# What Makes a Better Binder: A Walk Along Two Helices

The target is a winged helix-turn-helix transcriptional regulator from Nitrososphaerota.

Target sequence: MQRKNIVLEIVQKNPGIRFNEIMKLSNIKNGTLSHYVRKLEEESSIELERSPRVTRLYPAGIGQNEAKICKFLTIDSQRKIMMFLLDKDVATSVEIRNFIRKSPSVVSVNLSQLFRERIINKQYDIPSNKYSLRNPEEVRGIIKEHYPNLLDKMVENTLEMLQF

Starting binder: EDKEEAKRLLLESARELADFLRRFHEDVEERRNRSSEELRRRAARFAESLVRRFSSRMESLDPELRDEALEALAQQVEFFFVMVNIIISLFQ

Backbone model:
């Protein structure tokens, strides 16, 4: 089995995966992985999202909105917010903060980001604004497609939930 | 020592919850005609058993640490039920 095909399979199963995460899963060293990623990009099998600190990889042909949802599902606090809203349909910032156990400022930043990226709707209300997923069926479909990988993330993130 | 024990217990409970969710997903997908209420009761019985077992094992911990570990366990269970509800909604 070619190592290039192993890398492609990892990206197909984990849209939005970071380069360093692929190194961990594959045990392929940085230089060699860079080679395969370049080859996969050149042959249009994957697409890259490059930022100053992080490169994320997606299967070719992924829709822009699906890619954003996949990316946010890889980020612990954002994933928890999206899953909570999927479960509750509508929630206040207080309810979200109590669920993810983060400070009001962290929750506000996360909600603002999801809103700017058109993942959630915001309804102004008293005493607290209400939030919902803009397209819950799309999020549900993506979670269904990637469910086994989300369970692995759940186990990893539980260790981070230990606040000692 | 107690701190390492608490971490070990919480990792173990998280793995039990994840293992249940994998089996639960498989069962819900295979047996499409079960009621949502029956499925939630099954999950609730598992969570109750898990909380009882791990709370008992945490009794030997220093009281302040025990309270923190129990809080973390409760958070695991809250997240577990969010996952249970999502699974049911995906396949019902």
């Amino acid at each position: 089995m070619q190592r290039k095909n192993i890398v492609l399979e990892i990206v197909q199963k984990n849209p939005g995966i970071r380069f360093n995460e692929i190194m961990k899963l594959s045990n392929i060293k940085n230089g060699t992985l860079s080679h395969y990623v370049r080859k996969l990009e050149e042959e249009s099998s994957i697409e890259l999202e490059r930022s100053p600190r992080v490169t994320r990889l997606y299967p070719a042909g992924i829709g822009q909105n699906e890619a954003k949802i996949c990316k946010f599902l890889t980020i612990d606090s954002q994933r928890k917010i999206m899953m909570f809203l999927l479960d509750k349909d509508v929630a206040t910032s207080v309810e979200i903060r109590n669920f993810i156990r983060k400070s009001p400022s962290v929750v506000s930043v996360n909600l603002s980001q999801l809103f700017r990226e058109r993942i959630i709707n915001k309804q102004y209300d008293i005493p607290s604004n209400k939030y919902s997923l803009r397209n819950p069926e799309e999020v549900r479909g993506i979670i269904k497609e990637h469910y086994p990988n989300l369970l692995d993330k759940m186990v990893e993130n539980t260790l981070e939930m230990l606040q000692f | 020592e107690d701190k390492e024990e608490a971490k070990r217990l919480l990792l173990e409970s998280a793995r039990e919850l994840a293992d249940f969710l994998r089996r639960f997903h498989e069962d819900v997908e295979e047996r499409r005609n079960r009621s949502s209420e029956e499925l939630r009761r099954r999950a609730a019985r598992f969570a109750e058993s898990l909380v009882r077992r791990f709370s008992s094992r945490m009794e030997s911990l220093d009281p302040e640490l025990r309270d923190e570990a129990l809080e973390a366990l409760a958070q695991q269970v809250e997240f577990f039920f969010v996952m249970v509800n999502i699974i049911i909604s995906l396949f019902q």

Every structure here is a computed model, and whether a mutation strengthens, weakens or preserves binding is likewise a computed judgment, not a measurement.

## A18V, R22Q, V82N, F91Y

The starting binder is our first template; each mutant is compared with the current one. On helix 1, A18 grazes the target's L151 and V155, and R22 packs against L151. On helix 3, V82 nestles among M83, D87 and F99, and F91 lies on K144. The complex between the target and the A18V/R22Q/V82N/F91Y variant is predicted to bind far less tightly than the template, which stays. The model gives no reliable placement for the new side chains. One plausible contributor is V82N, which puts a polar group where a greasy one sat.

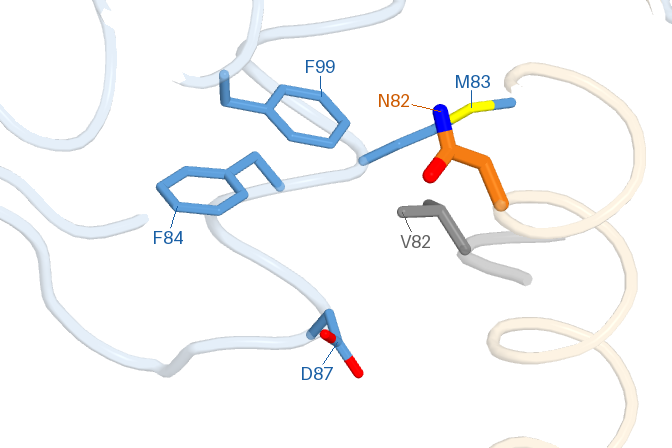
V82N on the binder, with the target's M83, F84, D87 and F99; the old side chain is gray, the new one orange and the target's residues blue. Only one of the repeated predictions is pictured each time, with dashes for its possible hydrogen bonds; a bond that most other predictions lack is treated as absent in the text.

## K3W, E68M, E78V, V82E

K3 on helix 1 and E68 on helix 3 both touch the target's F164. E78, also on helix 3, forms a salt bridge with R101, and V82 again sits against M83, D87 and F99. Carrying K3W, E68M, E78V and V82E, the binder is predicted to bind far worse than the template, which is kept. No trustworthy pose emerges. V82E may hurt by bringing a negative charge close to the target's D87, but four mutations arrive together and none can be singled out.

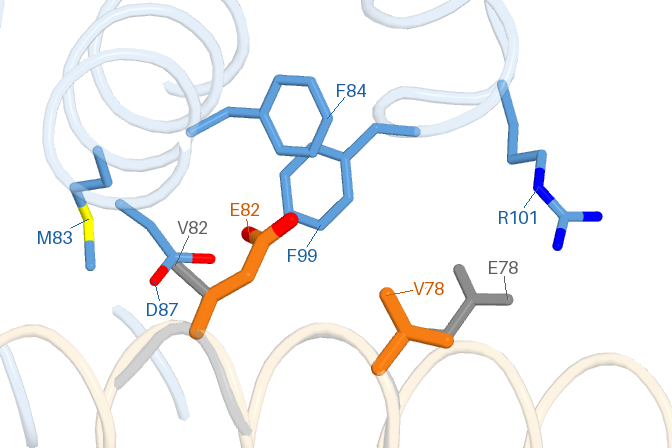
V82E and E78V, laid onto the earlier design's pose, with the target's M83, F84, D87, F99 and R101.

## K7M, F80V

K7 on helix 1 packs against the target's L162 and F164, while F80 on helix 3 has no lasting contact with the target. K7M and F80V on the binder: predicted binding down vs. the template, so the template stands. The binder settles into a different pose, in which M7 touches nothing steadily and V80 only grazes L162. The contacts show what is lost at position 7, but not which mutation shifts the pose.

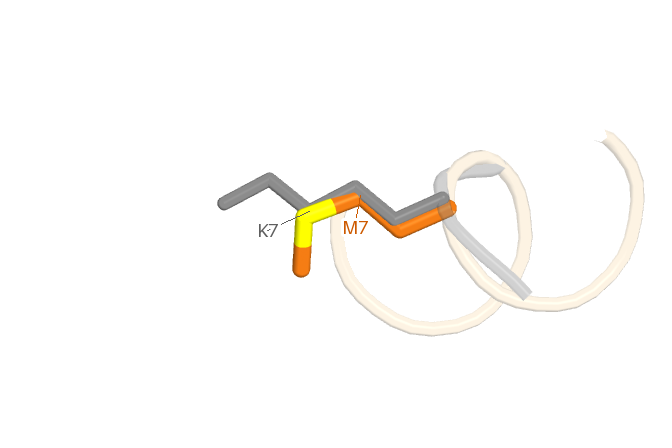
K7M, with the old binder laid onto the new pose; no target residue is close enough to be drawn.

## E78F, I86P

Both positions are on helix 3. E78 pairs with the target's R101, and I86 packs on M83 and L86. The complex between the target and the E78F/I86P variant is predicted to bind far less tightly than the template, which remains in place. The new residues have no dependable pose. I86P is a reasonable suspect, because proline cannot make the usual backbone hydrogen bond within a helix, though the pair is never separated.

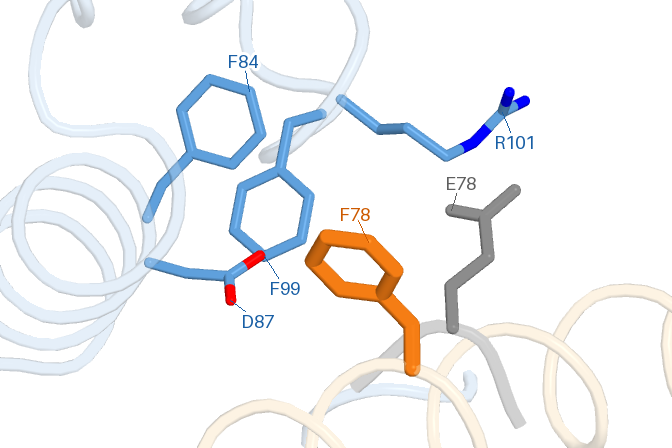
E78F on the binder, with the target's F84, D87, F99 and R101.

## L65Q, N85E

On helix 3, L65 rests on the target's F164, and N85 both hydrogen-bonds to D87 and packs on it. Carrying L65Q and N85E, the binder is predicted to bind far worse than the template, which is retained. Again the model cannot place the mutant with confidence. N85E sets an acid facing an acid, so repulsion from D87 may contribute; L65Q, which swaps a greasy contact for a polar one, could matter as well.

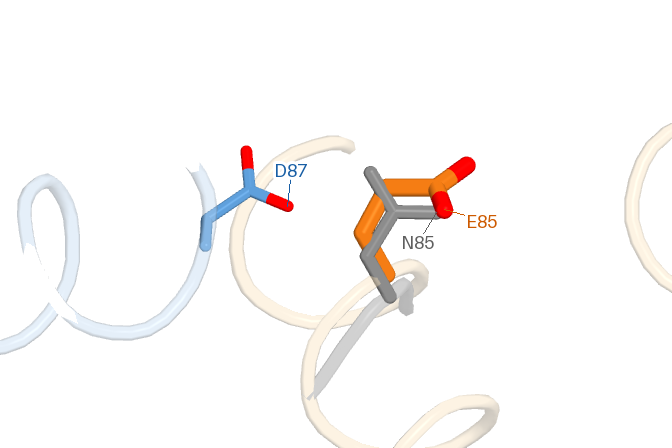
N85E on the binder, with the target's D87.

## K3I, L90N

K3, on helix 1, packs on the target's F164; L90, near the end of helix 3, packs on R140 and K144. K3I and L90N on the binder: predicted binding flat vs. the template, which is unchanged. I3 now only skims F164, while N90 keeps both of its contacts. Elsewhere, the binder's Q76 picks up M161. That gain may offset the weaker touch at position 3.

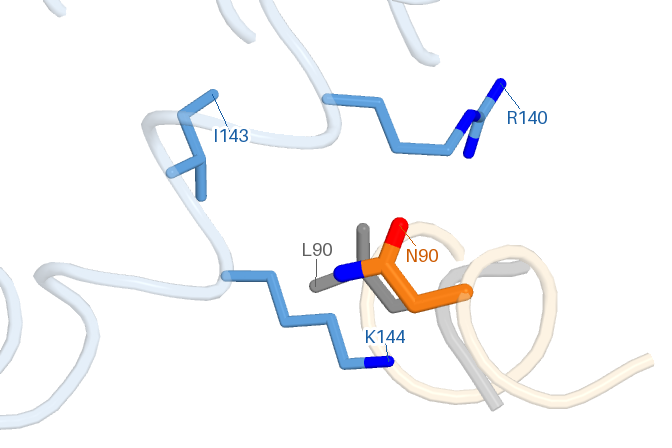
L90N on the binder, with the target's R140, I143 and K144.

## F79Y, L90F

F79 sits mid-interface on helix 3, packed among the target's K80, M83, F99 and M154. L90 packs on R140 and K144. The complex between the target and the F79Y/L90F variant is predicted to bind far more tightly than the template, so this mutant becomes the new template. Y79 keeps every packing contact and adds a hydrogen bond to R79. F90 keeps its two contacts and reaches I143 and Y147 too, while V82 gains F84. The likely reason is a larger contact surface plus one new polar bond, with the credit shared between the two mutations.

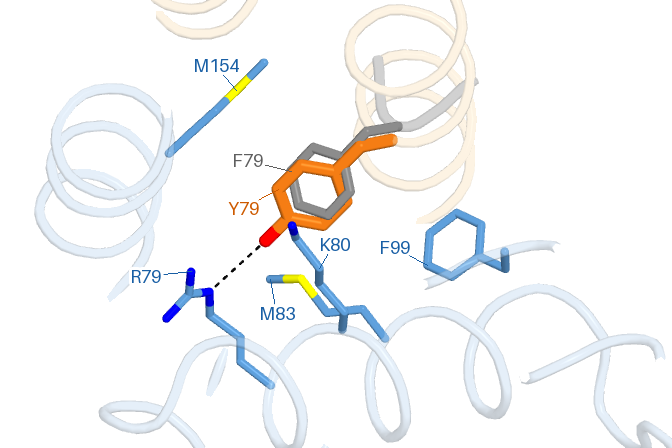
F79Y on the binder, with the target's R79, K80, M83, F99 and M154.

## Q75E, Y79I

Q75 on helix 3 packs on the target's R101 and M161. Y79 is the tyrosine just described, bonded to R79 and packed on K80, M83, F99 and M154. Carrying Q75E and Y79I, the binder is predicted to bind about like the template, which is not replaced. E75 keeps its packing and forms a salt bridge with K80, whereas I79 retains only K80 and F99. The new charge pair may compensate for the lost aromatic contacts.

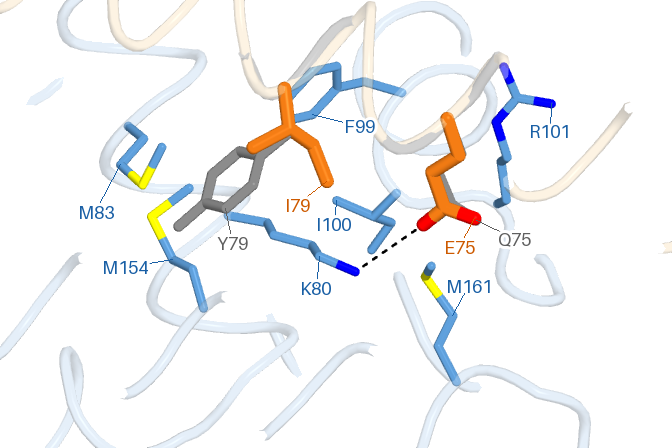
Y79I and Q75E, with the target's K80, M83, F99, I100, R101, M154 and M161.

## R22L, Q75E, Q76Y, F90Q

R22 on helix 1 packs on the target's L151 and forms a salt bridge with D152. On helix 3, Q75 packs on R101 and M161, Q76 brushes T158, and F90 covers R140, I143, K144 and Y147. R22L, Q75E, Q76Y and F90Q on the binder: predicted binding far down vs. the template, which stays. There is no reliable pose to inspect. Losing R22's charge opposite D152 is one possible cause among several.

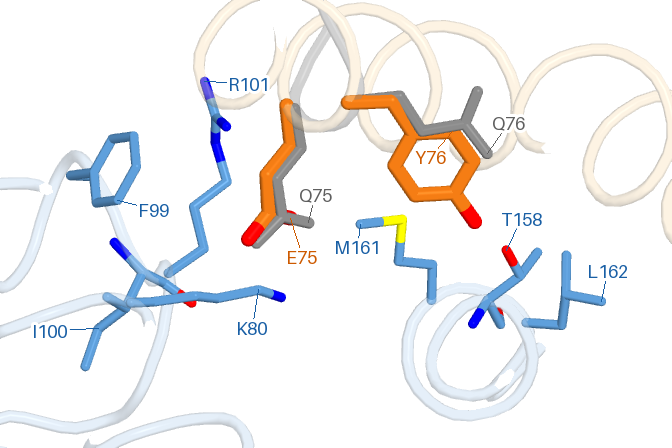
Q75E and Q76Y, laid onto the earlier design's pose, with the target's K80, F99, I100, R101, T158, M161 and L162.

## K7R, L11H, E71R, N85Q

On helix 1, K7 grazes the target's L162, and L11 grazes V155 and T158. On helix 3, E71 forms a salt bridge with R101, and N85 bonds to and packs on D87. The complex between the target and the K7R/L11H/E71R/N85Q variant is predicted to bind far less tightly than the template, which holds its place. The pose changes: R7 and R71 lose steady contact, H11 merely skims Q163, and Q85 packs on D87 without the hydrogen bond. E71R probably contributes, since it would set two positive charges against each other.

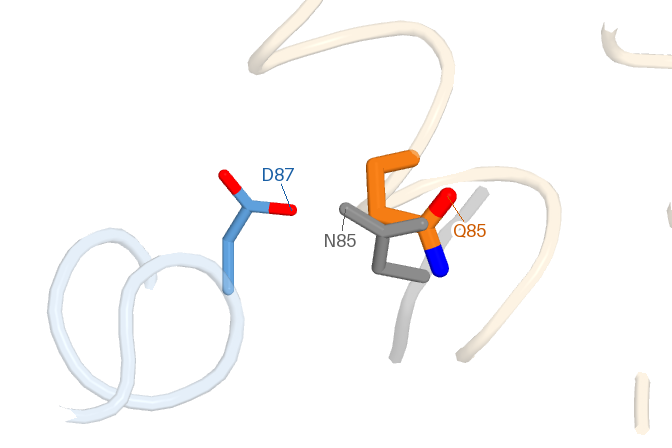
N85Q on the binder, with the target's D87.

## A14I, E71Q

A14 on helix 1 packs on the target's T158, and E71 on helix 3 pairs with R101. Carrying A14I and E71Q, the binder is predicted to bind about as well as the template, which carries on. I14 adds V155 to its contacts, and nearby L11 packs on L159. Against that, Q71 only grazes R101, and Q75 loses M161. Extra greasy contact on helix 1 may balance the missing charge pair on helix 3.

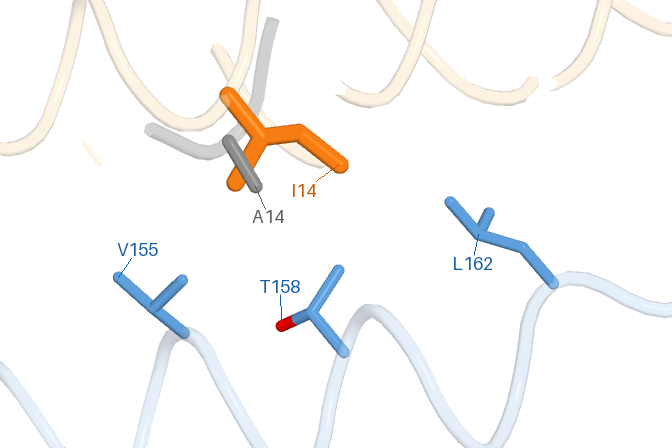
A14I on the binder, with the target's V155, T158 and L162.

## A6I, A14V, Q75I, Q76S

On helix 1, A6 packs on the target's F164 and A14 on T158. On helix 3, Q75 packs on R101 and M161, while Q76 touches T158 lightly. A6I, A14V, Q75I and Q76S on the binder: predicted binding flat vs. the template, which is kept. I6 loses steady contact, V14 and I75 hold their partners, and S76 skims M154 and M161. E71's salt bridge with R101 also disappears. The contacts show losses without explaining why the prediction barely moves.

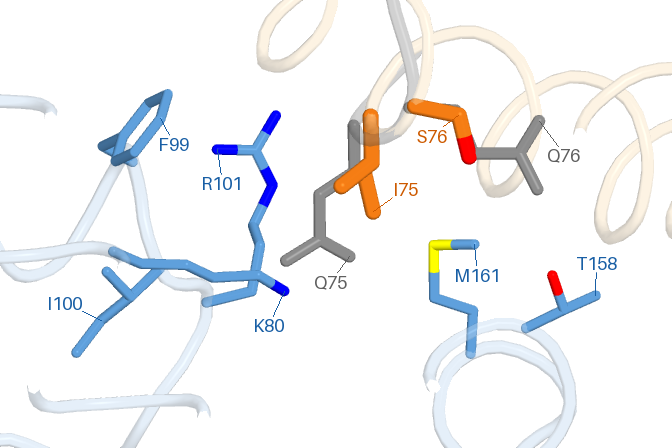
Q75I and Q76S, with the target's K80, F99, I100, R101, T158 and M161.

## K7R, E78P

K7 on helix 1 grazes the target's L162; E78 on helix 3 forms a salt bridge with R101. The complex between the target and the K7R/E78P variant is predicted to bind about as tightly as the template, which is not replaced. R7 packs on both L162 and F164. P78 gives up the charge pair but packs on F99. The longer arginine's added contact may make up for the lost salt bridge.

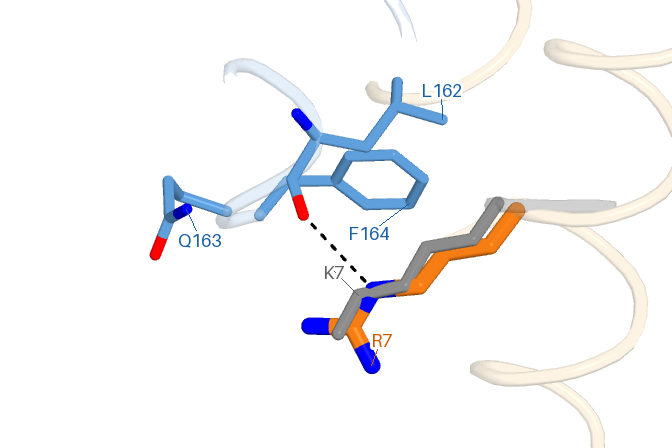
K7R on the binder, with the target's L162, Q163 and F164.

## E68P, F90Q

Both mutations are on helix 3. E68 packs on the target's F164, and F90 covers R140, I143, K144 and Y147. Carrying E68P and F90Q, the binder is predicted to bind worse than the template, which stays. P68 still meets F164. The side chain of Q90 hydrogen-bonds to the backbone of R140 and packs on R140 and K144, but it loses I143 and Y147. The binder's R32 also ends up near K144, like charge to like. The lost aromatic surface is a likely factor, though E68P may share the blame.

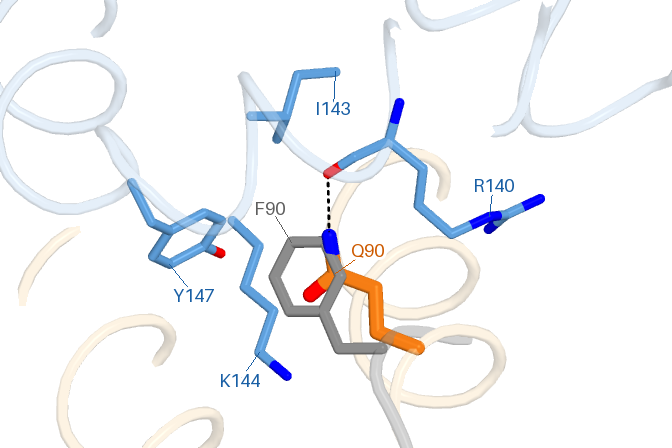
F90Q on the binder, with the target's R140, I143, K144 and Y147.

## H25L, E78D

H25 on helix 1 packs on the target's Y147, and E78 on helix 3 forms a salt bridge with R101. H25L and E78D on the binder: predicted binding up vs. the template, and this mutant takes over as template. L25 still packs on Y147. D78 keeps the salt bridge and adds packing on F99. A greasy side chain may suit the aromatic Y147 better than histidine does, but the two mutations' effects are not separated.

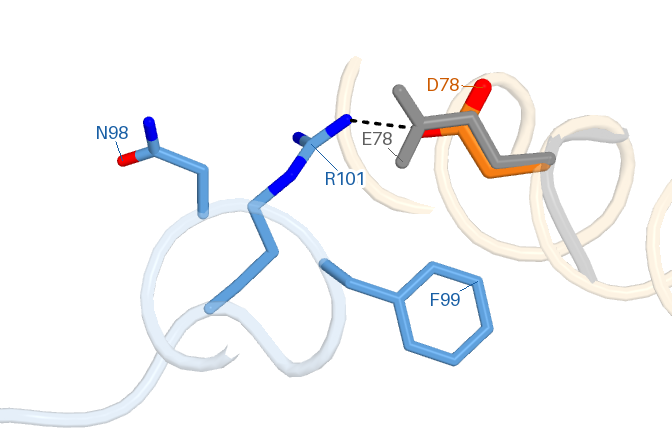
E78D on the binder, with the target's N98, F99 and R101.

## K7R, I87G

In this template, K7 on helix 1 packs on the target's F164, and I87 on helix 3 packs on Y147. The complex between the target and the K7R/I87G variant is predicted to bind about as tightly as the template, which remains. R7 packs on L162 instead of F164, and G87, with no side chain to offer, only grazes Y147. The binder's M83 gains a backbone hydrogen bond to Y147 and packs on L150, which may cover the loss.

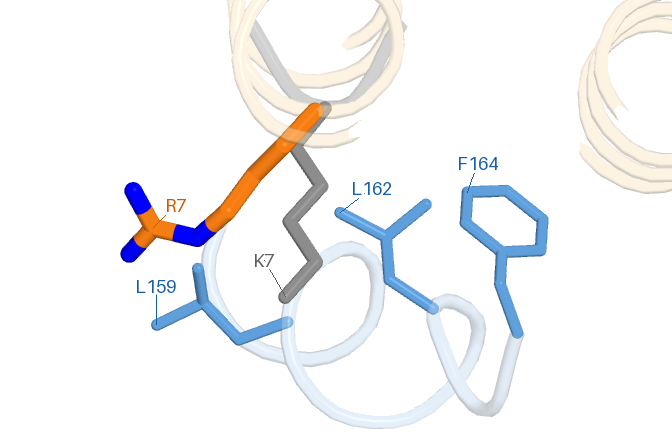
K7R on the binder, with the target's L159, L162 and F164.

## Q76L, F91M

Both positions lie on helix 3: Q76 brushes the target's T158, and F91 packs on K144. Carrying Q76L and F91M, the binder is predicted to bind about like the template, which is unchanged. L76 packs on M161, while M91 has no steady contact. A greasy gain at one position probably cancels a loss at the other.

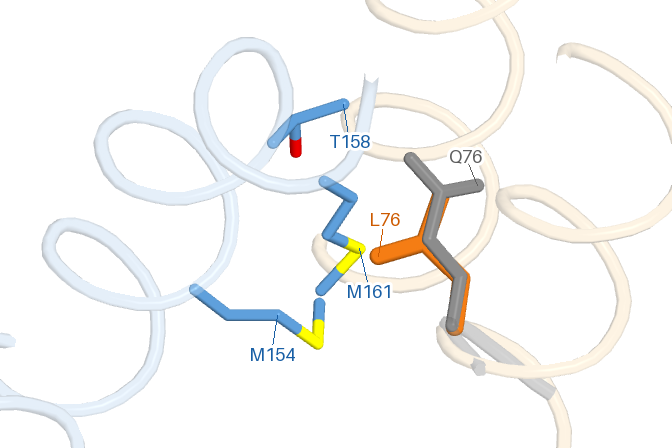
Q76L on the binder, with the target's M154, T158 and M161.

## K7R, L10I, L65I, E68A

These four positions face the target's C-terminal end. On helix 1, K7 packs on F164 and L10 on L162; on helix 3, L65 packs on F164 and E68 grazes it. K7R, L10I, L65I and E68A on the binder: predicted binding up vs. the template, so this mutant is carried forward. R7 now packs on L159, L162 and F164, and I10 on T158, L159 and L162. I65 holds F164, A68 packs on it more firmly, and A72 gains L162, though R15 loses V155. Closer greasy packing is the likely reason, shared among the four.

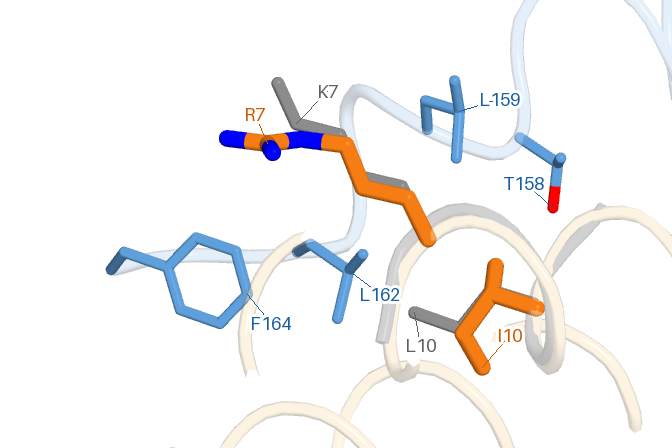
K7R and L10I, with the target's T158, L159, L162 and F164.

## The best design

That mutant is the best design overall, with predicted binding far better than the starting binder's. It carries K7R, L10I, H25L, L65I, E68A, E78D, F79Y and L90F.

Final binder: EDKEEARRLILESARELADFLRRFLEDVEERRNRSSEELRRRAARFAESLVRRFSSRMESLDPEIRDAALEALAQQVDYFFVMVNIIISFFQ

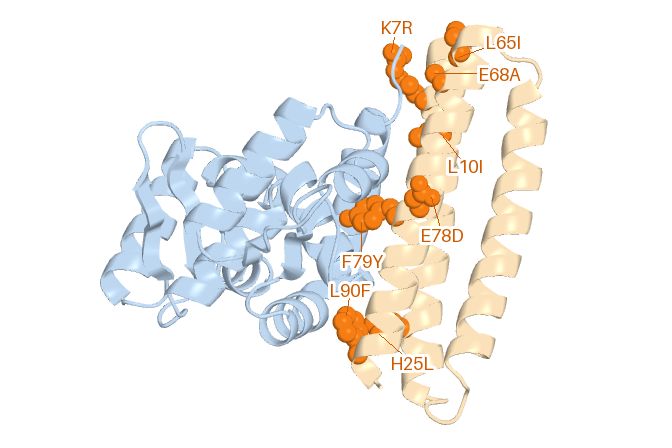
The whole final complex, with the target pale blue, the binder pale orange, and the side chains that differ from the start as orange spheres.

## What this target wants from a binder

The predictions favor a greasy seam with charges at its edges. At the target's C-terminal end, L159, L162 and F164 favor compact greasy residues at binder positions 10, 65 and 68. Arginine at 7 fits there too, although its predicted effect depends on its companions.

In the middle of helix 3, keep V82 greasy: both polar replacements fall far in the predictions, though always in company. Y79 combines packing with a hydrogen bond, yet isoleucine is tolerated alongside Q75E. Near the end of the helix, a large aromatic at 90 suits R140, I143, K144 and Y147; glutamine there appears only in mutants predicted to be weaker. On helix 1, leucine at 25 suits Y147.

For charge, acids at 71 and 78 match R101. Neither seems indispensable, since E71Q and E78P each appear in a mutant with flat predicted binding, but a positive charge at 71 is best avoided. N85 suits D87, and both replacements tried there accompany large predicted losses. Positions 14, 75 and 76 look more forgiving.

Be wary of proline at 86, and of acids facing D87. Most of these lessons come from mutations made together, so treat them as leads to test one at a time.